# Mutating a nanobody against a DUF4404 domain-containing protein

The target is a bacterial DUF4404 domain-containing protein.

Target sequence: MIQNTIEKIEERLKKAESLTEENKAELINLLSTLKAEIIELSNTHSEHAESITGFTELSAREATRKEKNPELMKLSLEGLAASVEGFETSHPTLVGVVNRICTALSNLGI

Starting nanobody, numbered sequentially along the chain rather than by an antibody scheme: EVQLVESGGGVVQPGGSLRLSCVASRIDDEDSVLAWYRQTPGNQRDWLATIIGGGALFYADSVKGRFTVSRDNAKNTVYLQMNSLRPEDTALYYCRDFEYNYWGQGTLVTVSS

The two are predicted to dock like this:
């Protein structure tokens, strides 16, 4: 389930005509790190792992859509950032990669 | 056009429970984003909870643990189960569809003895 969703996000990014190859490569690299962190997290915090995955998918969808929806983009990024609240000390790599994904996607939505 | 209809509001005692419904004519299960809001007189609408495609949920801190969102795809309906209701939960409750940027008409919840 989580792996399938990450693969769908990767395919969406690869097909997005609005992204430069540099942006695609950066996001795919970040997603690879996120995948590893989420798989580990799912062993102890399965609901959080699914929430992070779902908000990442929504954020990528909204950042790459042709007709932007600013309110949904804002909500999706806020949901993604919130999904890792409380993990700053215990899972710093996870929080770091999520924040980098949020920044990268936010820059595309602008 | 997409239409959203909330229902299930009413008067309950503190500590009671209500389940609100939001029926939407066009919910795409994978891509849907629906949210619940509430509004008290003289204030802006407050976000309460969001359910996205795949079922992931995000709650405001003020309702976490007391309110639960669920979805019945066969009925194109999203529910807000409200438990342990307090007088400060008295408000007009709305659902919102972000794909079409629609709001429902609202359903009134009153919590009073």
């Amino acid at each position: 389930m989580i792996q399938n969703t990450i693969e769908k996000i990767e395919e969406r990014l690869k097909k997005a005509e609005s992204l430069t190859e540099e942006n695609k490569a950066e996001l795919i690299n970040l997603l690879s790190t996120l995948k590893a962190e989420i798989i580990e997290l799912s062993n102890t915090h399965s609901e959080h792992a699914e929430s992070i995955t779902g908000f990442t998918e929504l954020s990528a969808r909204e950042a790459t859509r042709k007709e932007k929806n600013p309110e949904l983009m804002k909500l999706s990024l806020e949901g993604l950032a919130a999904s890792v609240e409380g993990f700053e000390t215990s899972h710093p790599t996870l929080v770091g990669v999520v924040n980098r994904i949020c920044t990268a996607l936010s820059n595309l939505g602008i | 056009e997409v239409q959203l209809v909330e229902s299930g509001g009413g008067v309950v005692q503190p500590g009671g429970s209500l389940r609100l419904s939001c029926v939407a004519s066009r919910i795409d299960d994978e891509d849907s984003v629906l949210a619940w809001y509430r509004q008290t007189p003289g204030n802006q609408r407050d976000w309460l909870a969001t359910i996205i495609g795949g079922g992931a949920l995000f709650y405001a801190d003020s309702v976490k643990g007391r309110f639960t969102v669920s979805r019945d795809n066969a009925k194109n309906t999203v529910y807000l189960q409200m438990n342990s209701l307090r007088p400060e939960d008295t408000a007009l409750y709305y659902c919102r569809d972000f794909e079409y940027n629609y709001w429902g008409q609202g359903t009134l919840v009153t919590v009073s003895s």

Every structure and every effect on binding described here comes from computation, not from experiment.

## Trial 1: A56I/L57Q

The starting nanobody is the current lead, and both mutations fall in its CDR2. Binder Ala56 rests against target Ser51, while binder Leu57 only grazes target Ser51 and Phe55. Relative to the current lead, A56I/L57Q seems to disfavor complex formation in the prediction, and the pair is dropped.

The variant cannot be placed on the target with confidence, so its contacts are unknown. Branched isoleucine may crowd a spot that fits a methyl group, or polar glutamine may suit the loop less well than leucine. The two effects cannot be separated.

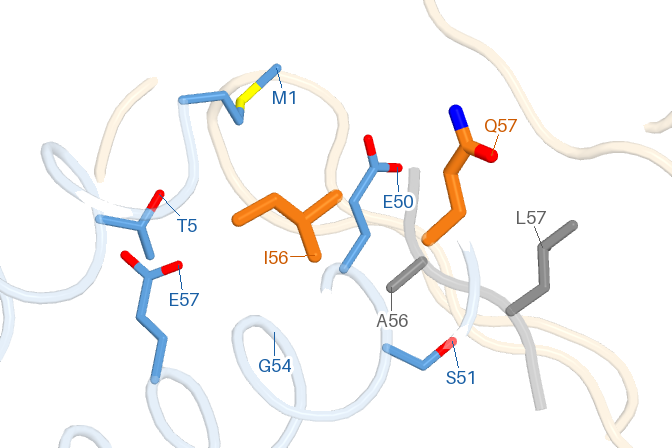
A56I/L57Q near target Ser51, Gly54 and their neighbors, with old side chains in gray, new ones in orange and target residues in blue. Throughout, dashed lines are the polar contacts of just the one model drawn; a bond that most other predictions lack is treated as absent in the text.

## Trial 2: D31S

Binder Asp31, in CDR1, holds target Arg61 through a salt bridge and a backbone hydrogen bond. If the binder takes on D31S, its predicted engagement with the target will likely be impaired, so Asp31 stays.

No reliable pose emerges. Serine can form hydrogen bonds but has no charge to pair with arginine, which suggests that the starting design leans on this salt bridge.

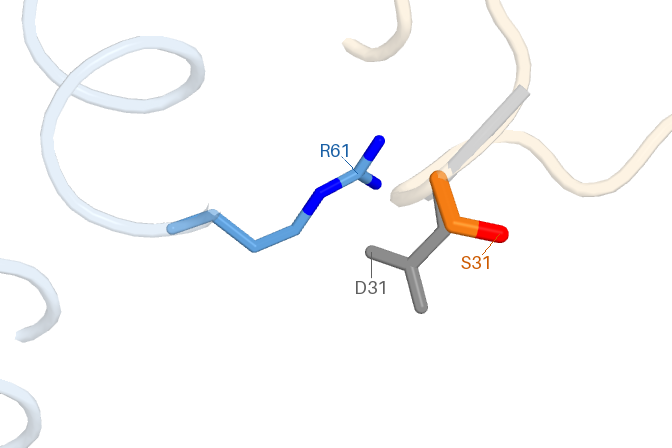
D31S beside target Arg61.

## Trial 3: F98W

In CDR3, binder Phe98 lies against target Leu72 and Leu75, an aromatic ring on a hydrophobic stretch of helix. The modelled interface after F98W is plausibly less stable, and the mutation is not kept.

The variant's position on the target is uncertain. Tryptophan is also aromatic, but its larger ring system and polar NH may fit these leucines less well than a plain phenyl ring.

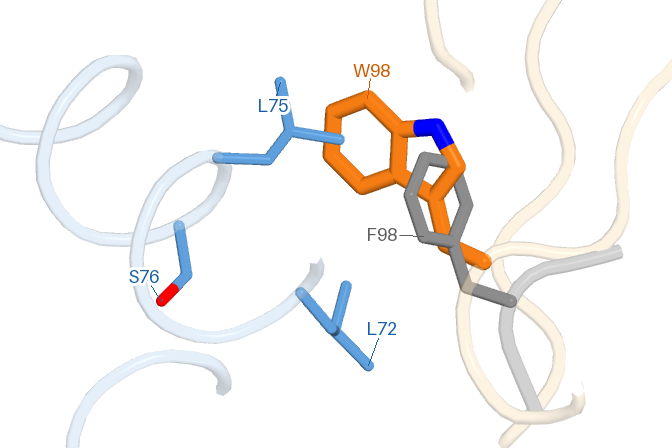
F98W laid onto the earlier design's pose, with target Leu72, Leu75 and Ser76.

## Trial 4: V33K

Binder Val33, in CDR1, nestles against target Leu58 and Leu72. Consider V33K, which tends to worsen predicted binding and leaves the current lead in place.

No convincing complex is found. Lysine would put a long, charged side chain between hydrophobic residues and near the positive target Arg61. Either the cost of burying that charge or repulsion could explain the loss.

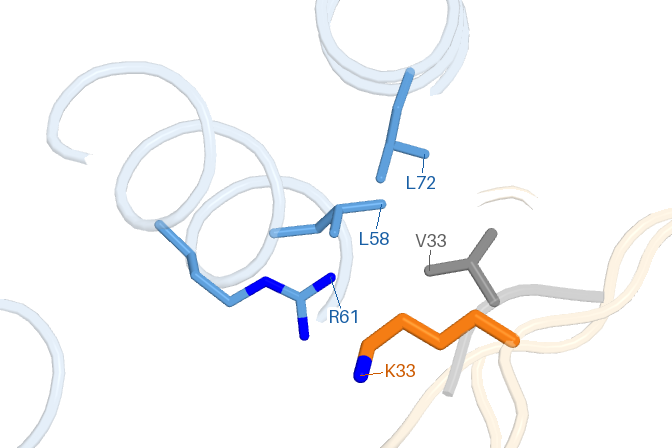
V33K superimposed on the earlier design's pose, among target Leu58, Arg61 and Leu72.

## Trial 5: R96Q

Binder Arg96, in CDR3, forms a salt bridge with target Glu71. In the model, R96Q seems to hurt binding, and it is set aside.

The variant has no dependable pose. Glutamine is neutral and shorter than arginine, so it cannot keep the salt bridge and may not reach the glutamate at all.

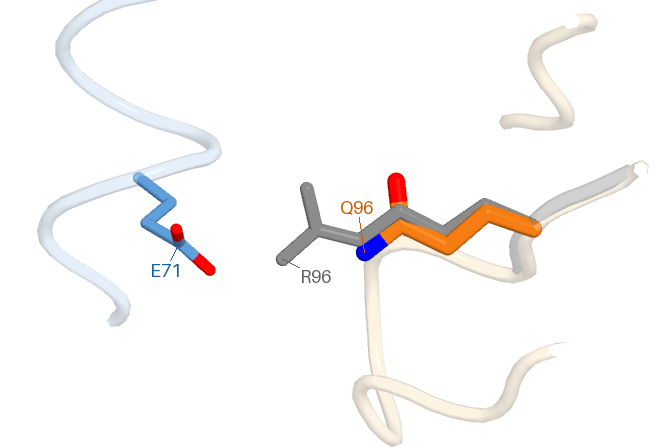
R96Q laid onto the earlier design's pose, next to target Glu71.

## Trial 6: T50N/L57M

These CDR2 residues make only glancing contact, binder Thr50 with target Leu75 and binder Leu57 with target Ser51 and Phe55. Compared with the current lead, T50N/L57M is predicted to disfavor complex formation, so neither mutation is carried forward.

The variant cannot be positioned reliably, and such light contacts do little to explain why. Asparagine would replace threonine's methyl group with a polar amide near a leucine, but the methionine could equally be responsible.

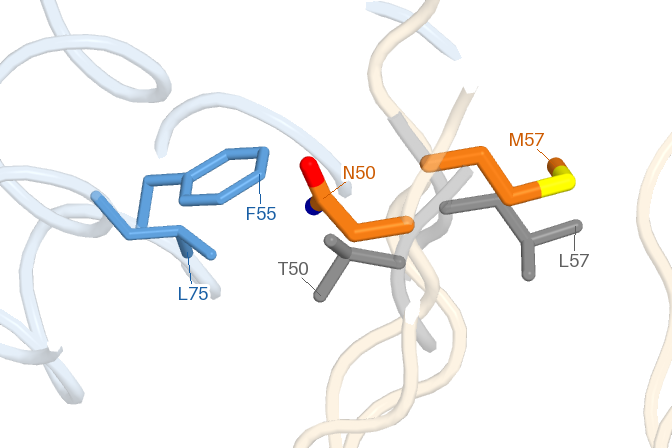
T50N/L57M with target Phe55 and Leu75.

## Trial 7: V33T/F58L

Binder Val33 in CDR1 touches target Leu58 and Leu72, and binder Phe58 in CDR2 spreads over target Phe55, Glu78, Gly79 and Ala82. With V33T/F58L, the binder's modelled engagement with the target will likely be enhanced. This variant becomes the current lead.

Binder Thr33 now rests only on target Leu72, and binder Leu58 only on target Gly79. Elsewhere, binder Phe98 gains contact with target Glu71, binder Asp31 loses its backbone hydrogen bond to target Arg61, and binder Glu99 comes close to the like-charged target Glu62.

These contacts do not readily explain a gain. Threonine keeps valine's shape and leucine is a smaller hydrophobe than phenylalanine, so the loops may settle more comfortably against the helices. Neither mutation can be credited alone.

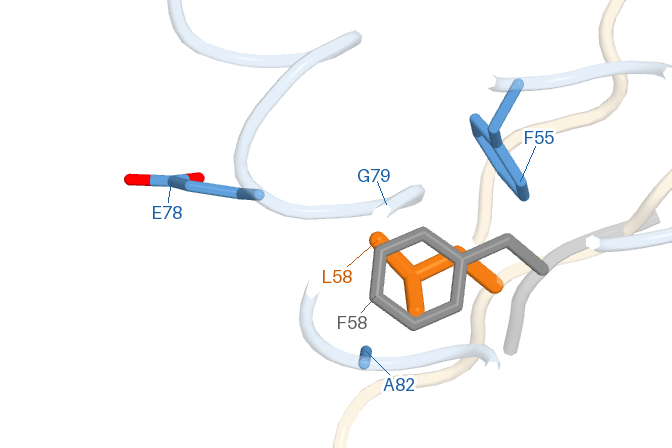
F58L with target Phe55, Glu78, Gly79 and Ala82.

## Trial 8: R96Y

In the current lead, binder Arg96 still pairs with target Glu71. The interface after R96Y is predicted to be far less stable, and arginine is retained.

No trustworthy pose is obtained. Tyrosine could offer the glutamate a hydrogen bond, but its rigid ring must be aimed accurately, and in this design it apparently cannot make up for the lost charge pair.

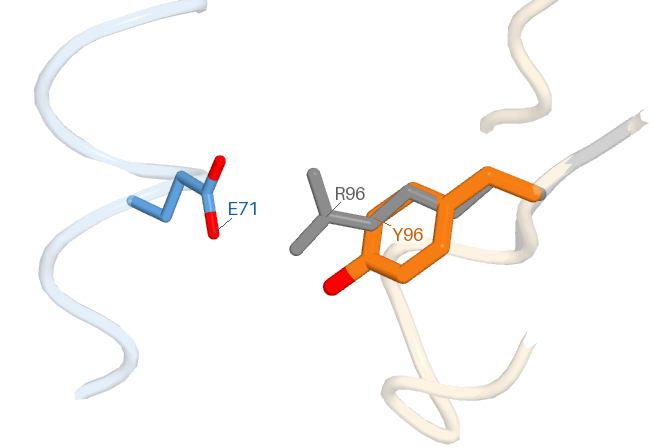
R96Y superimposed on the earlier design's pose, beside target Glu71.

## Trial 9: D31N

Binder Asp31 now holds target Arg61 by the salt bridge alone. D31N tends to leave predicted binding about where it was, and the current lead is unchanged.

Asn31 only brushes the arginine. Because asparagine keeps aspartate's shape while removing its charge, the result suggests that this salt bridge contributes little in the design carrying V33T/F58L.

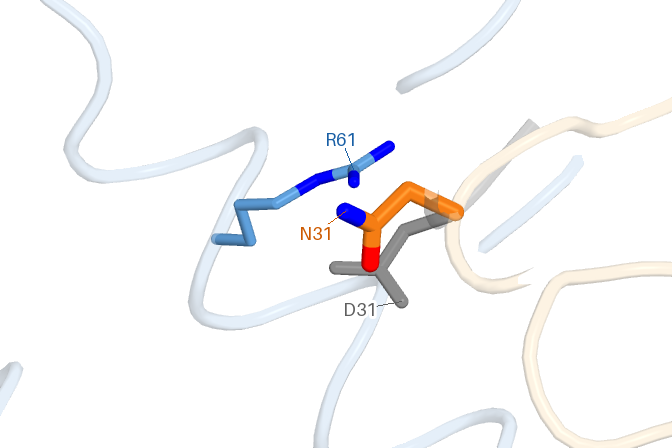
D31N beside target Arg61.

## Trial 10: D29F

Binder Asp29, in CDR1, has no lasting contact with the target. D29F seems to help computed binding, and it joins V33T/F58L in the current lead.

Phe29 has no lasting contact either, so direct interactions do not explain the gain. Phenylalanine is common at about this position in antibody heavy chains, where it tucks beneath CDR1, and it may help organize the loop here. Removing a negative charge from an acidic loop is another possibility.

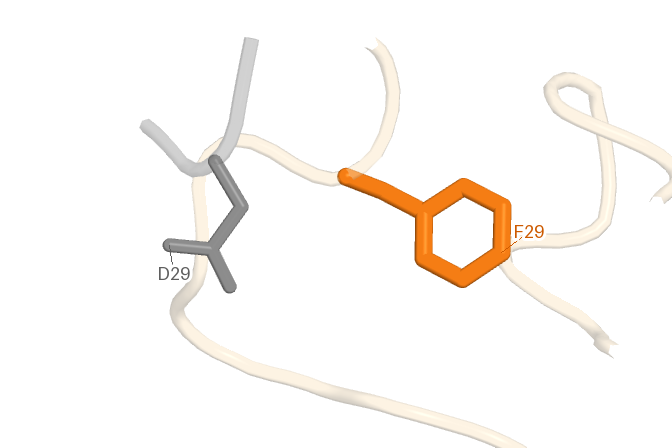
D29F, with no target residue close enough to be drawn.

## Trial 11: D31S

With Phe29 in place, binder Asp31 only skims target Arg61. Relative to the current lead, D31S seems to leave modelled complex formation essentially unaffected, and it is not adopted.

Ser31 skims the arginine in the same way. This mutation was unfavorable in trial 2, where Asp31 had a salt bridge to lose. The value of a side chain evidently depends on what it does in the design at hand.

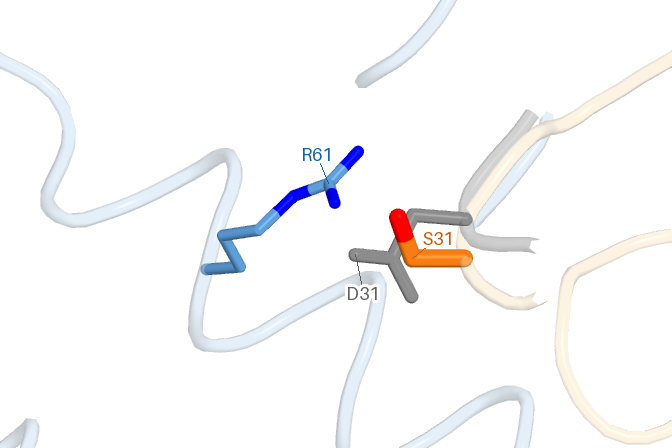
D31S next to target Arg61.

## Trial 12: T50W

Binder Thr50, in CDR2, now sits firmly against target Leu75. If the binder takes on T50W, its engagement with the target is expected to be severely impaired, so Thr50 stays.

Trp50 still lies against Leu75, so lost contact is not the explanation. The much larger side chain may disturb the fit of its neighbors. Together with trial 6, this hints that compact threonine suits the site, although asparagine was never tested alone.

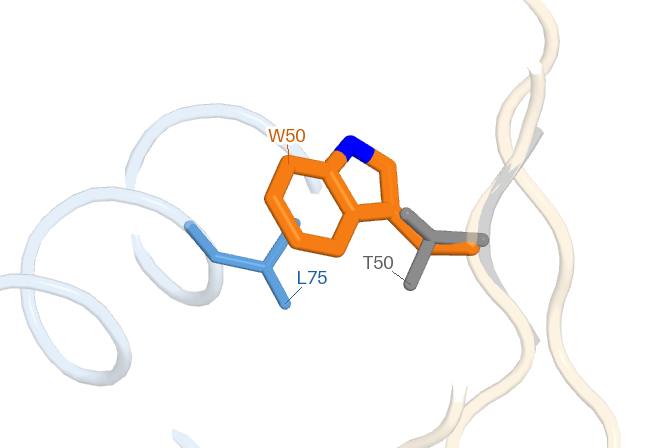
T50W against target Leu75.

## Trial 13: A56M/E99S

Binder Ala56 in CDR2 now contacts target Ser51 and Phe55. Binder Glu99 in CDR3 forms a salt bridge with target Arg65 while lying near the like-charged Glu62. The modelled interface after A56M/E99S is plausibly much less stable, and both mutations are discarded.

The variant has no well-defined pose. Methionine may be too large for the alanine's place, echoing isoleucine in trial 1, while serine gives up the salt bridge along with any repulsion. Either mutation could account for the loss.

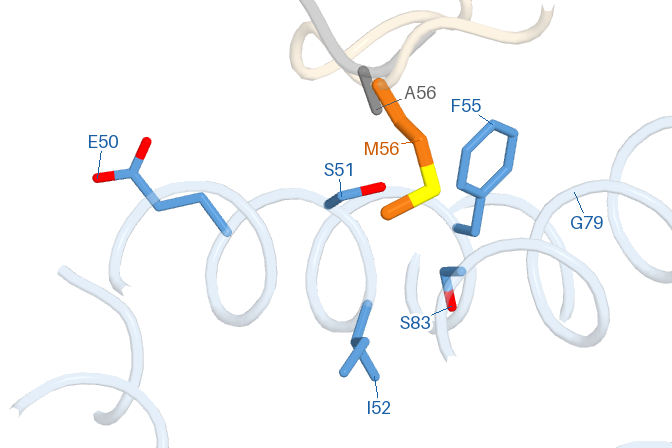
A56M laid onto the earlier design's pose, near target Ser51, Phe55, Gly79 and their neighbors.

## Trial 14: I52T

Binder Ile52, in CDR2, covers target Gly54, Phe55 and Leu58. Consider I52T, which worsens predicted binding by a wide margin and is not kept.

Thr52 still touches target Phe55 and Leu58 but no longer reaches Gly54. Binder Ala56 picks up contact with that glycine, and binder Leu58 with target Phe55, without offsetting the loss. Glycine leaves a shallow hollow on a helix, which isoleucine probably fills better than the smaller, more polar threonine.

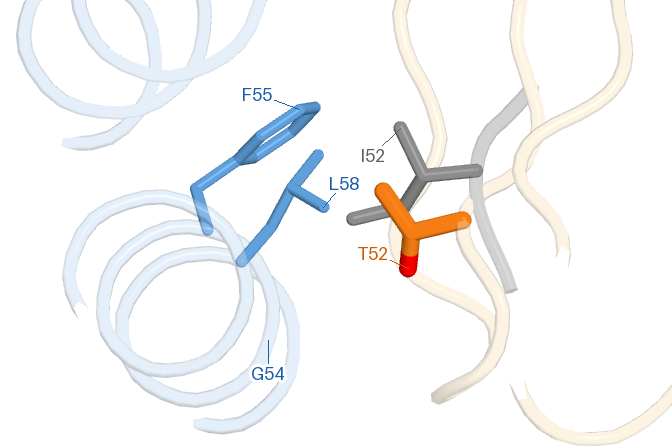
I52T with target Gly54, Phe55 and Leu58.

## Trial 15: R96Y

Binder Arg96 keeps its salt bridge to target Glu71 in the current lead, which now includes Phe29. In the prediction, R96Y seems to help binding, and the variant becomes the current lead.

Tyr96 forms a hydrogen bond with Glu71 in place of the salt bridge. The same mutation was strongly unfavorable in trial 8, and the only sequence difference is D29F. Phe29 may shift the loops enough to let the tyrosine meet the glutamate, although the contacts do not show how. So sharp a reversal also calls for caution about either prediction.

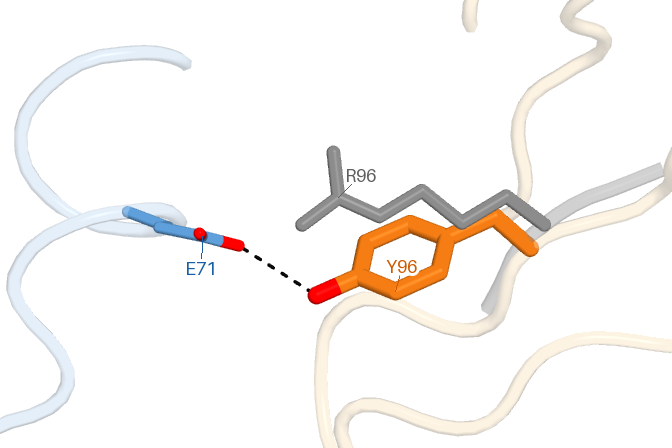
R96Y beside target Glu71.

## Trial 16: Y96S/F98K

Both mutations are in CDR3. Binder Tyr96 hydrogen-bonds to target Glu71. Binder Phe98 lies against target Glu71, Leu72 and Leu75 and makes a backbone hydrogen bond with Asn69, in a target loop. Against the current lead, Y96S/F98K is predicted to strongly disfavor complex formation, and the pair is dropped.

Ser96 has no steady contact with the target. Lys98 keeps the hydrogen bond to Asn69 and gains a salt bridge with Glu71, but no longer packs against the leucines. The new charge pair apparently cannot repay what the two aromatic side chains provided, though their shares cannot be separated.

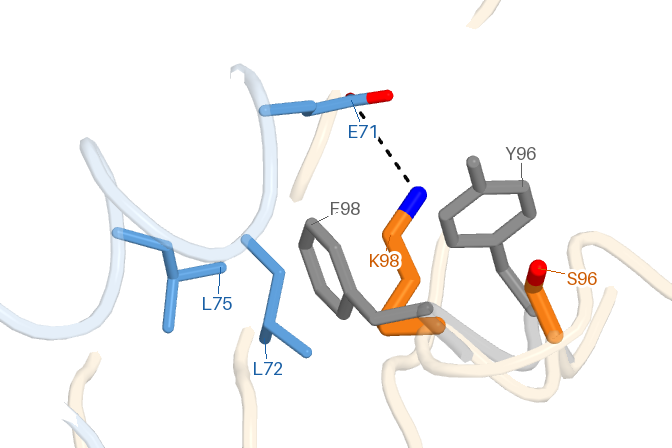
Y96S/F98K with target Glu71, Leu72 and Leu75.

## Trial 17: Y96Q

This mutation changes only binder Tyr96, the hydrogen-bond partner of target Glu71. With Y96Q, predicted engagement with the target will likely be greatly impaired, so tyrosine stays.

Gln96 makes no lasting target contact. Binder Glu99 also shifts, trading a salt bridge with target Arg61 for one with Arg65 and losing contact with target Leu72. As in trial 5, glutamine seems unable to engage Glu71, and here the disturbance appears to spread along CDR3.

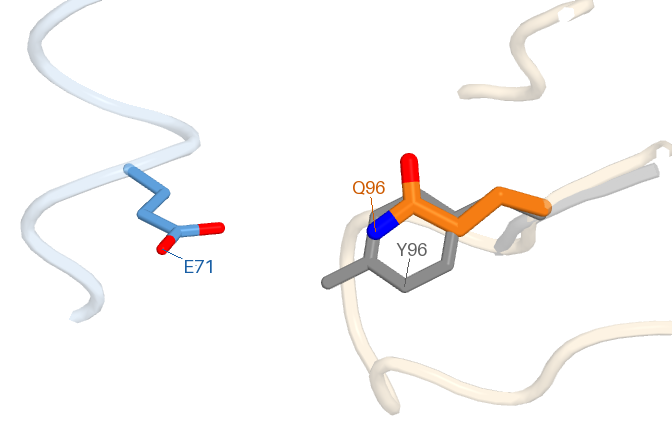
Y96Q beside target Glu71.

## What the target wants from a binder

The best design overall comes from trial 15 and carries D29F/V33T/F58L/R96Y. It is predicted to bind far better than the starting nanobody, with a confidently modelled interface.

Final sequence: EVQLVESGGGVVQPGGSLRLSCVASRIDFEDSTLAWYRQTPGNQRDWLATIIGGGALLYADSVKGRFTVSRDNAKNTVYLQMNSLRPEDTALYYCYDFEYNYWGQGTLVTVSS

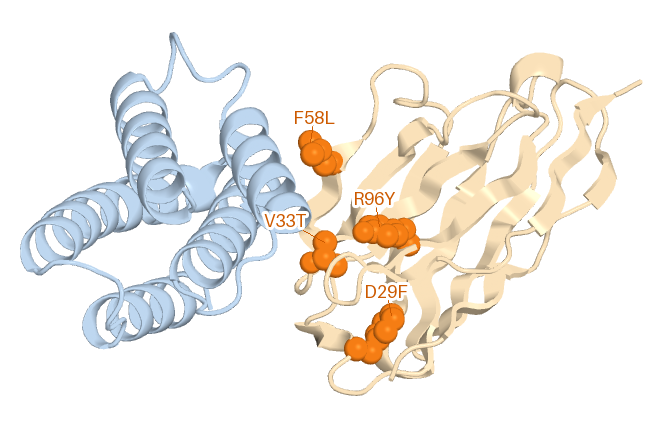
The whole final complex, with the target in pale blue, the binder in pale orange and the side chains that differ from the start as orange spheres.

The predictions favor close, mostly hydrophobic packing on the target's helices. Binder Ile52 covers target Gly54, Phe55 and Leu58, and binder Phe98 covers target Leu72 and Leu75 while touching Glu71 and hydrogen-bonding to Asn69. Smaller residues complete the fit, with binder Thr33 on target Leu72, Thr50 on Leu75, Ala56 on Ser51 and Phe55, and binder Leu58 on target Gly79.

For polar contacts, the predictions favor a side chain at binder position 96 long enough to reach target Glu71. Arginine serves, and tyrosine is preferred only once Phe29 is present, itself a favorable change without direct target contact. Binder Glu99 pairs with target Arg61 and rests on Leu72, though its contribution is never isolated. Binder position 31 tolerates neutral residues in the later designs.

The predictions argue against tryptophan at binder positions 50 and 98, lysine at 33, threonine at 52 and glutamine at 96. Larger residues at 56 and lysine at 98 also look risky, on the weaker evidence of paired mutations.